# A helical minibinder for a cyclic nucleotide-binding domain

The chemical problem at this site is to cover a long, largely nonpolar surface while accommodating the charged and polar side chains scattered along it. The target is a cyclic nucleotide-binding domain-containing protein from Gammaproteobacteria, and the binder is a 64-residue minibinder with two helices.

Target sequence: MTDTANLLLLSSLGGELTEEEAAVLGNIMTPRELADGDYLIVQGTSDDSLHVLLEGKLEVVKSTGGGDVAGLAVLREGDLAGELSFIDSHEHTVGLRALCRCRILSLKREDFENVIDEHPQIVYKVMRAIARSTHRIVHRMNSEFIELNNYIFKQHGRY

Starting binder: RISKFTFRQQFFFIVQILAREFRDLIDYFESDSDDDFEDSVSLQFVKSLLNDYEEVISTFKSLQ

Co-folded model of the target and the binder:
Amino acid sequence: MTDTANLLLLSSLGGELTEEEAAVLGNIMTPRELADGDYLIVQGTSDDSLHVLLEGKLEVVKSTGGGDVAGLAVLREGDLAGELSFIDSHEHTVGLRALCRCRILSLKREDFENVIDEHPQIVYKVMRAIARSTHRIVHRMNSEFIELNNYIFKQHGRY
Amino acid sequence: RISKFTFRQQFFFIVQILAREFRDLIDYFESDSDDDFEDSVSLQFVKSLLNDYEEVISTFKSLQ
Repeated sequence: MTDTANLLLLSSLGGELTEEEAAVLGNIMTPRELADGDYLIVQGTSDDSLHVLLEGKLEVVKSTGGGDVAGLAVLREGDLAGELSFIDSHEHTVGLRALCRCRILSLKREDFENVIDEHPQIVYKVMRAIARSTHRIVHRMNSEFIELNNYIFKQHGRY
Repeated sequence: RISKFTFRQQFFFIVQILAREFRDLIDYFESDSDDDFEDSVSLQFVKSLLNDYEEVISTFKSLQ
């Protein structure tokens, strides 16, 4: 079992992967390291890649057209990003900026397509991992923001 | 060729499911919230995701 395969099994991508499937994906993924402030994804580009955040935090940022950049969300260890570019070369409408040192695994669509004939179940498992990660990010973020907003602005509430 | 096309069809199915969930979440916050202001950063993020997902769905349908 490769070190990459072990890291995948612990990530959101690996929750349903067998050890064999994690080895298959691990062999075609590229490790990357980011320093604080580095961009994994630049708004307006397409990289045809799915990214797994193994360590650190990434801020989702969006340019609003006036030169300002708004932070929309924070991705955490285990979260996935870039799924629409991975699927269909969709241009990234947000950037991803590292808030600290980050370790990333990246999967190019072309490399994934080369292994799916022998491992068709990996396709389904990757799609489910994307859905679960996106759903979790959205619900985590909304719950935290609504609690904080209600606490500060509506009641002084501890609730 | 068929495996590549099937991959994208399977993925577009998931994109459609997620888009429906994003829309339901937006509708929930806009209908059941005690907070009259629904333009939180979190809601803006979900609306941005839905827009992107719908653009991908529209592109896929136009290529069929």

Every structure and outcome here is computed, and none has been checked by experiment. Each design makes one or more replacements in the running best, initially the starting binder, and is compared with it.

## The first helix and the target's Asp88

L25I is predicted to be neutral. Binder Leu25, in the first helix, only grazes target Val138 and Asn142, and isoleucine does the same. A salt bridge appears elsewhere, between binder Lys4 and target Glu113, without a net benefit. The lightly engaged position seems to accept either isomer, and the starting binder remains the running best.

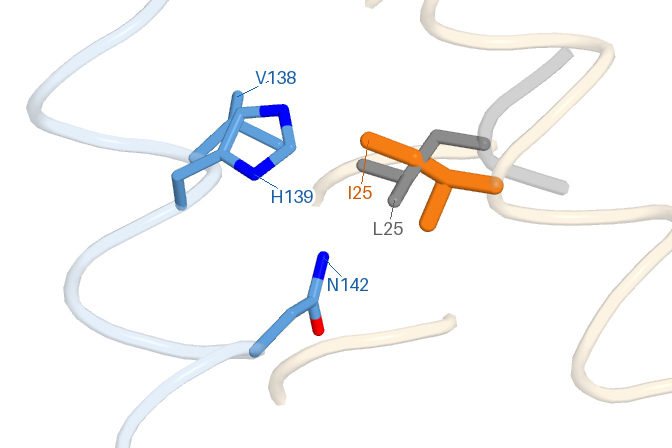
L25I near target Val138, His139 and Asn142, with the old side chain in gray, the new one in orange and target residues in blue. Only one of the repeated predictions is pictured each time, with dashes for its possible hydrogen bonds; the text follows the consensus of the predictions, so the two can differ.

R8M is predicted to weaken binding. Binder Arg8 forms a salt bridge with target Asp88, although it also lies near the like charge of target Arg109. Methionine keeps a long side chain but gives up the charge and the hydrogen-bond donors, and the complex can no longer be modelled with confidence. Arginine's polar interactions probably outweigh the nearby repulsion, and it stays.

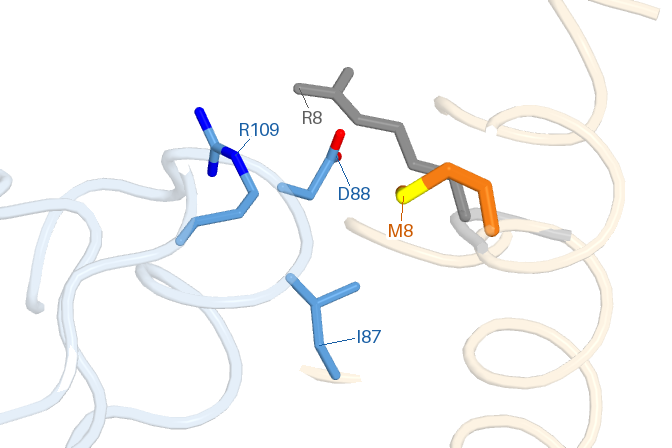
R8M beside target Ile87, Asp88 and Arg109.

F7Y+R8L is a predicted loss. Binder Phe7 rests against target Phe112, Val123 and Arg109, so tyrosine brings a hydroxyl into mostly nonpolar surroundings, while leucine removes the charge at position 8. No reliable pose emerges. Losing Arg8 could be explanation enough, which leaves the effect of the tyrosine unknown. Neither replacement is kept.

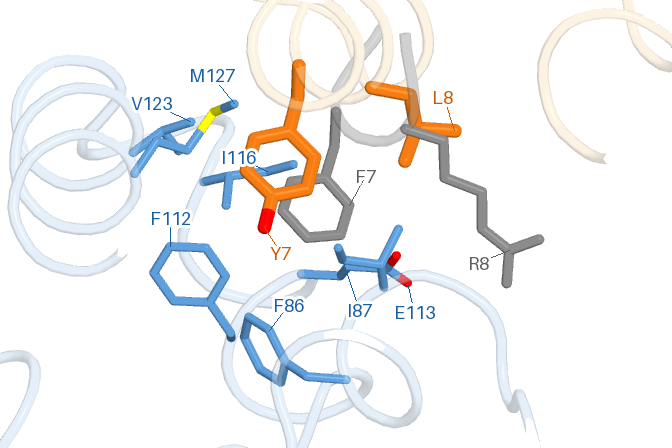
F7Y+R8L with target Phe86, Ile87, Phe112, Val123 and Met127.

## Both helices around the target's Leu84

D52H+V56Y is predicted to be deleterious. In the binder's second helix, Asp52 lies against target His90 and hydrogen-bonds to target Thr93, while Val56 fits against target Leu84 and His90. Both give way to larger rings, and the binder's placement becomes uncertain. Crowding beside this target loop is a plausible cause, as is loss of the hydrogen bond, and the pair is set aside.

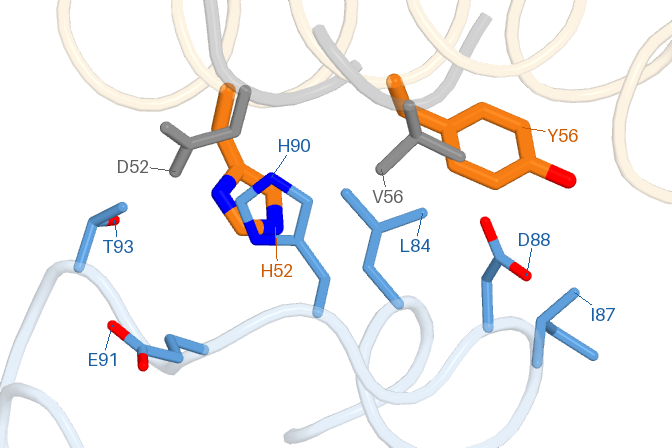
D52H+V56Y near target Leu84, Asp88, His90 and Thr93.

The design with R8N+F12H+Y53H is predicted to bind more weakly. Binder Arg8 and Phe12 both meet target Asp88, and binder Tyr53 hydrogen-bonds to target Glu83 while covering target Leu84. Asparagine is shorter than arginine and uncharged, and the histidines offer less nonpolar surface than the rings they replace. With no dependable pose, the loss cannot be assigned to any one change, and all are dropped.

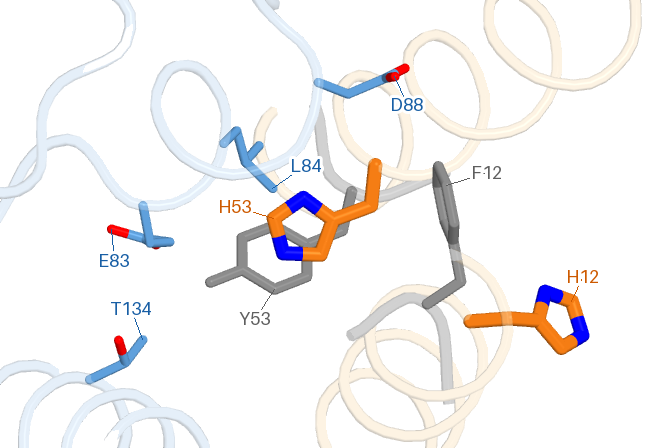
Y53H and F12H laid onto the earlier design's pose, with target Glu83, Leu84, Asp88 and Thr134.

Q10I+V15F+L43F is predicted to be harmful. Binder Gln10 lies on target Met127, binder Val15 just brushes target Leu84 and Ile87, and binder Leu43 has no consistent partner. The modelled complex is too uncertain to supply new contacts. Phenylalanine at position 15 may need more room than is available, though this combination cannot establish that. The starting binder stands.

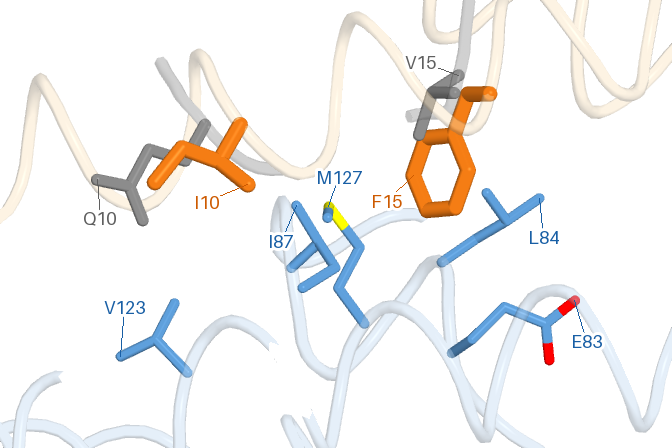
V15F and Q10I near target Leu84, Ile87, Val123 and Met127.

## The flanks of the interface and the target's His90 loop

Q10L+F29Y+S48I is predicted to strengthen binding. Binder Leu10 keeps the contact with target Met127 and adds target Tyr124, both suitable partners for a nonpolar side chain. Binder Tyr29 touches target Asn142, as phenylalanine does, but also hydrogen-bonds to it and reaches target Ile146. At binder position 48, serine's hydrogen bond to target Lys62 is exchanged for isoleucine's packing against that lysine and target Val94.

Binder Phe7 also shifts from target Arg109 toward Ile87 and Met127, while binder Phe11 and Leu18 lose contact with target Phe86 and Ala131, respectively. Each replacement makes chemical sense, but their contributions cannot be separated. Together they form the new running best.

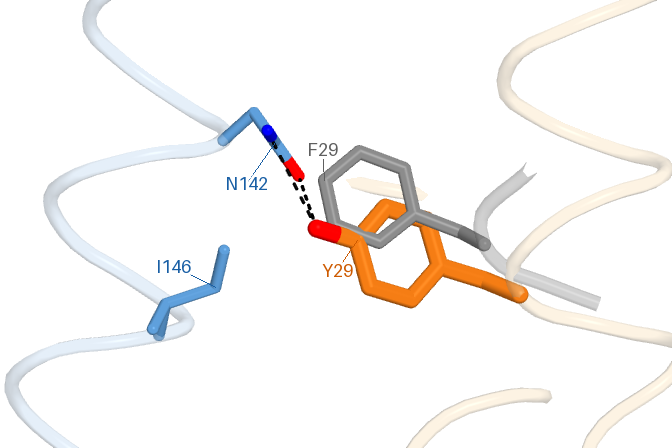
F29Y beside target Asn142 and Ile146.

D52F brings a large predicted loss. Phenylalanine cannot make the hydrogen bond from binder Asp52 to target Thr93, and it puts a bulky ring beside target His90. No trustworthy pose is found. Together with the earlier design carrying histidine here, this suggests that the loop suits a compact polar partner. Asp52 is retained.

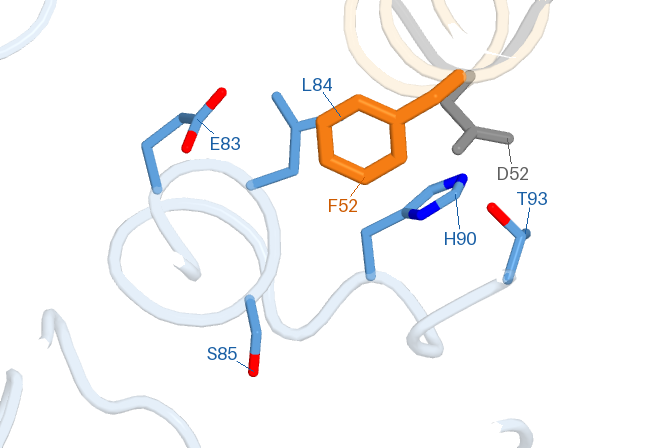
D52F laid onto the earlier design's pose, near target Leu84, His90 and Thr93.

## The binder's terminus, linker and helix ends

R1S is predicted to be beneficial. Arginine at the binder's N-terminus has no stable partner, whereas serine makes light contact with target Asp117. Elsewhere, binder Tyr53 loses its packing on target Glu83 but keeps the hydrogen bond. A small hydroxyl-bearing residue may suit the neighboring carboxylate, although so faint a contact explains little. Ser1 joins the running best.

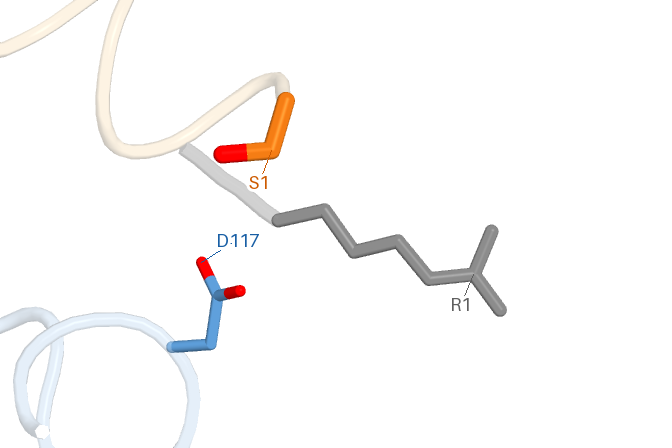
R1S near target Asp117, with the old binder laid onto the new pose.

With D36E+V56M, the binder is predicted to bind more weakly. Asp36, in the linker between its helices, makes no lasting contact, and glutamate only skims target Phe153. Methionine at position 56 keeps valine's contacts with target Leu84 and His90 but loses target Asp88. Both designs that enlarge Val56 fare worse, hinting that a compact side chain fits best, but each includes another change. The pair is discarded.

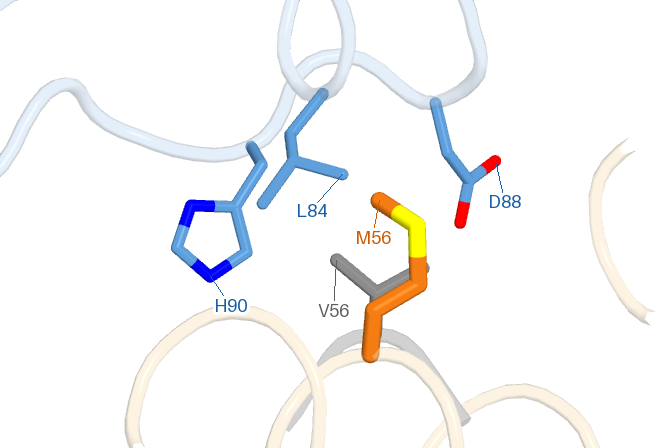
V56M against target Leu84, Asp88 and His90.

I2K+D34I+V46A is predicted to be deleterious. Binder position 2 stays clear of the target either way. In the linker, Ile34 gains a contact with target Phe145 that aspartate lacks, while shortening binder Val46 to alanine removes a light touch on target Val138.

The neighborhood also rearranges. Binder Tyr29 leaves target Asn142 to hydrogen-bond with the backbone of target Met141, binder Leu25 settles on that methionine, and binder Tyr28 gains target Phe145 as binder Ser40 loses it. The new nonpolar contacts apparently do not make up for what is disturbed, and the running best is unchanged.

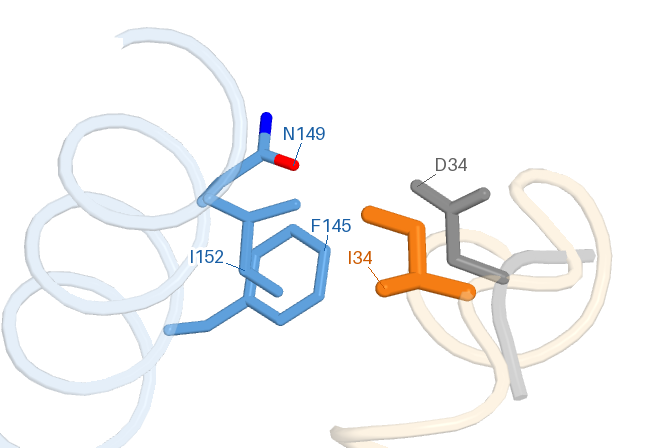
D34I near target Phe145, Asn149 and Ile152.

I26V is predicted to be harmless. Neither isoleucine nor valine at this position in the binder's first helix engages the target consistently, so removing one carbon probably leaves the interface much as it is. With no advantage to the change, Ile26 stays.

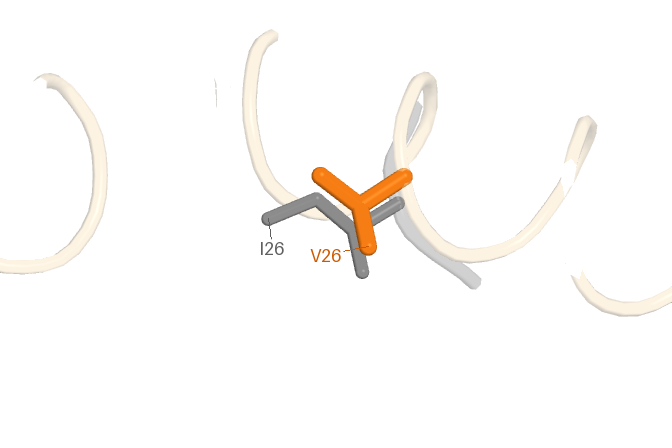
I26V, with no target residue close enough to be drawn.

D36R leaves predicted binding about the same. Neither aspartate nor arginine finds a regular partner from this linker position, which may be why reversing the charge matters so little. Elsewhere, binder Phe7 and Phe12 gain contacts, while binder Phe22 and Ser40 lose target Val138 and Phe145, respectively. The replacement is not carried forward.

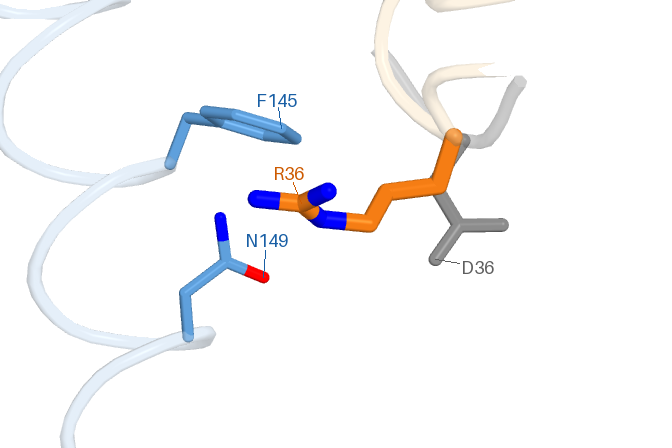
D36R near target Phe145 and Asn149.

## Along the target's long helix

L18F+V41P is a predicted gain. In the running best, binder Leu18 contacts only target Thr134, whereas phenylalanine spans target Ala131, Thr134 and His135. The broad ring appears well suited to this stretch of helix. Binder Pro41 keeps valine's contact with target Leu72 and sits at the start of the second helix, where proline is usually well tolerated.

Binder Gln44 now reaches target Leu72, and the salt bridge from binder Lys4 to target Glu113 appears. Meanwhile, binder Glu21 loses its hydrogen bond to target His135, and binder Phe37 and Ser40 leave target Phe145. The credit belongs to the pair, which is adopted into the running best.

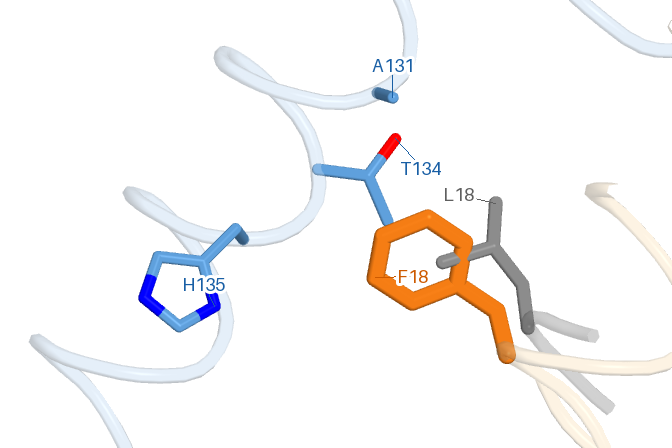
L18F against target Ala131, Thr134 and His135.

I14L is predicted to be neutral. Binder Ile14 touches target Met127 and Ala131, and leucine keeps the alanine while trading the methionine for target Ile130. The salt bridge from binder Lys4 disappears as well. One nonpolar contact seems to substitute for another, and Ile14 remains.

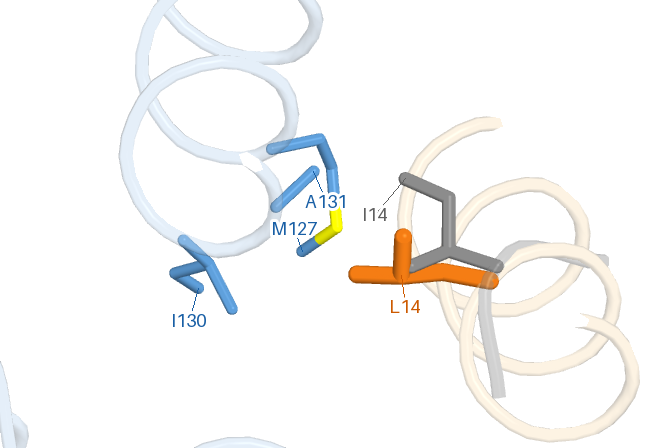
I14L among target Met127, Ile130 and Ala131.

F22L is predicted to weaken binding. Both side chains at binder position 22 lie on target Val138, so the contacts alone do not explain the result. Binder Lys4 again loses its salt bridge, but that also happens with the neutral I14L. The larger ring may simply fill the space better, and Phe22 is kept.

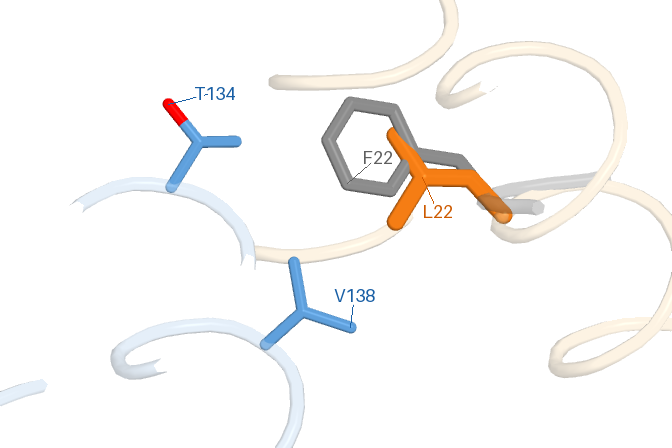
F22L beside target Thr134 and Val138.

For Y53L, the predicted loss is severe. Binder Tyr53 combines a hydrogen bond to target Glu83 with packing on target Leu84. Leucine is nonpolar but has neither the hydroxyl nor the reach, and no convincing pose remains. The earlier design with histidine here also fares worse, consistent with a need for both tyrosine's length and its polar tip. Tyr53 stays.

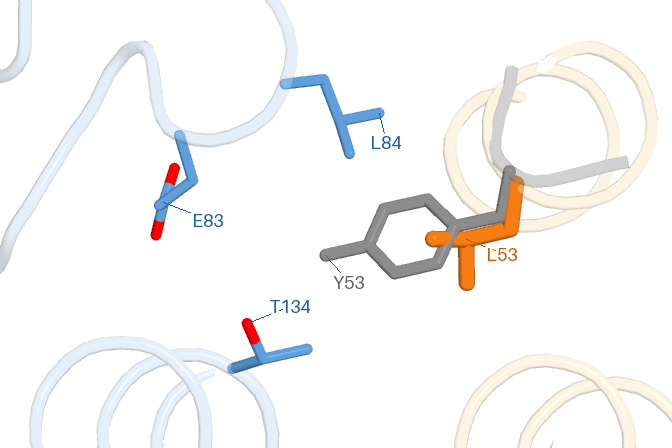
Y53L near target Glu83, Leu84 and Thr134.

## What this target wants from a binder

The best design overall carries R1S+Q10L+L18F+F29Y+V41P+S48I. It is predicted to bind much more tightly than the starting binder, and its interface is modelled with confidence.

Final binder: SISKFTFRQLFFFIVQIFAREFRDLIDYYESDSDDDFEDSPSLQFVKILLNDYEEVISTFKSLQ

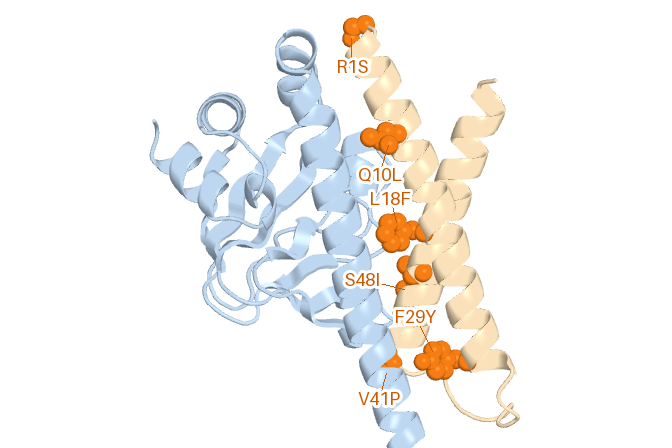
The whole final complex, with the target in pale blue, the binder in pale orange and side chains that differ from the start as orange spheres.

The predictions favor a continuous nonpolar face on the binder's first helix. Phe7 and Phe11 cover target Ile87 and Met127, aliphatic residues at binder positions 10 and 14 flank that methionine, and binder Phe18 and Phe22 follow the target helix from Ala131 to Val138. On the binder's second helix, Pro41, Phe45 and Ile48 cover the target surface formed by Val60, Leu72, Ala73 and Val94. The support for Leu10, Phe18, Tyr29, Pro41 and Ile48 comes only from combined replacements.

The predictions also favor specific polar partners: binder Tyr53 for target Glu83, binder Asp52 for target Thr93, binder Tyr29 for target Asn142, and a small Ser1 beside target Asp117. Every design that replaces binder Arg8 is a predicted loss, although in the final model it hydrogen-bonds to the backbone of target Ile87 instead of pairing with Asp88.

Binder positions 14, 25, 26 and 36 tolerate the single replacements tried. The changes the predictions argue against are removing Arg8, shrinking Phe22, tentatively enlarging Val56, and above all putting nonpolar side chains in place of Asp52 or Tyr53.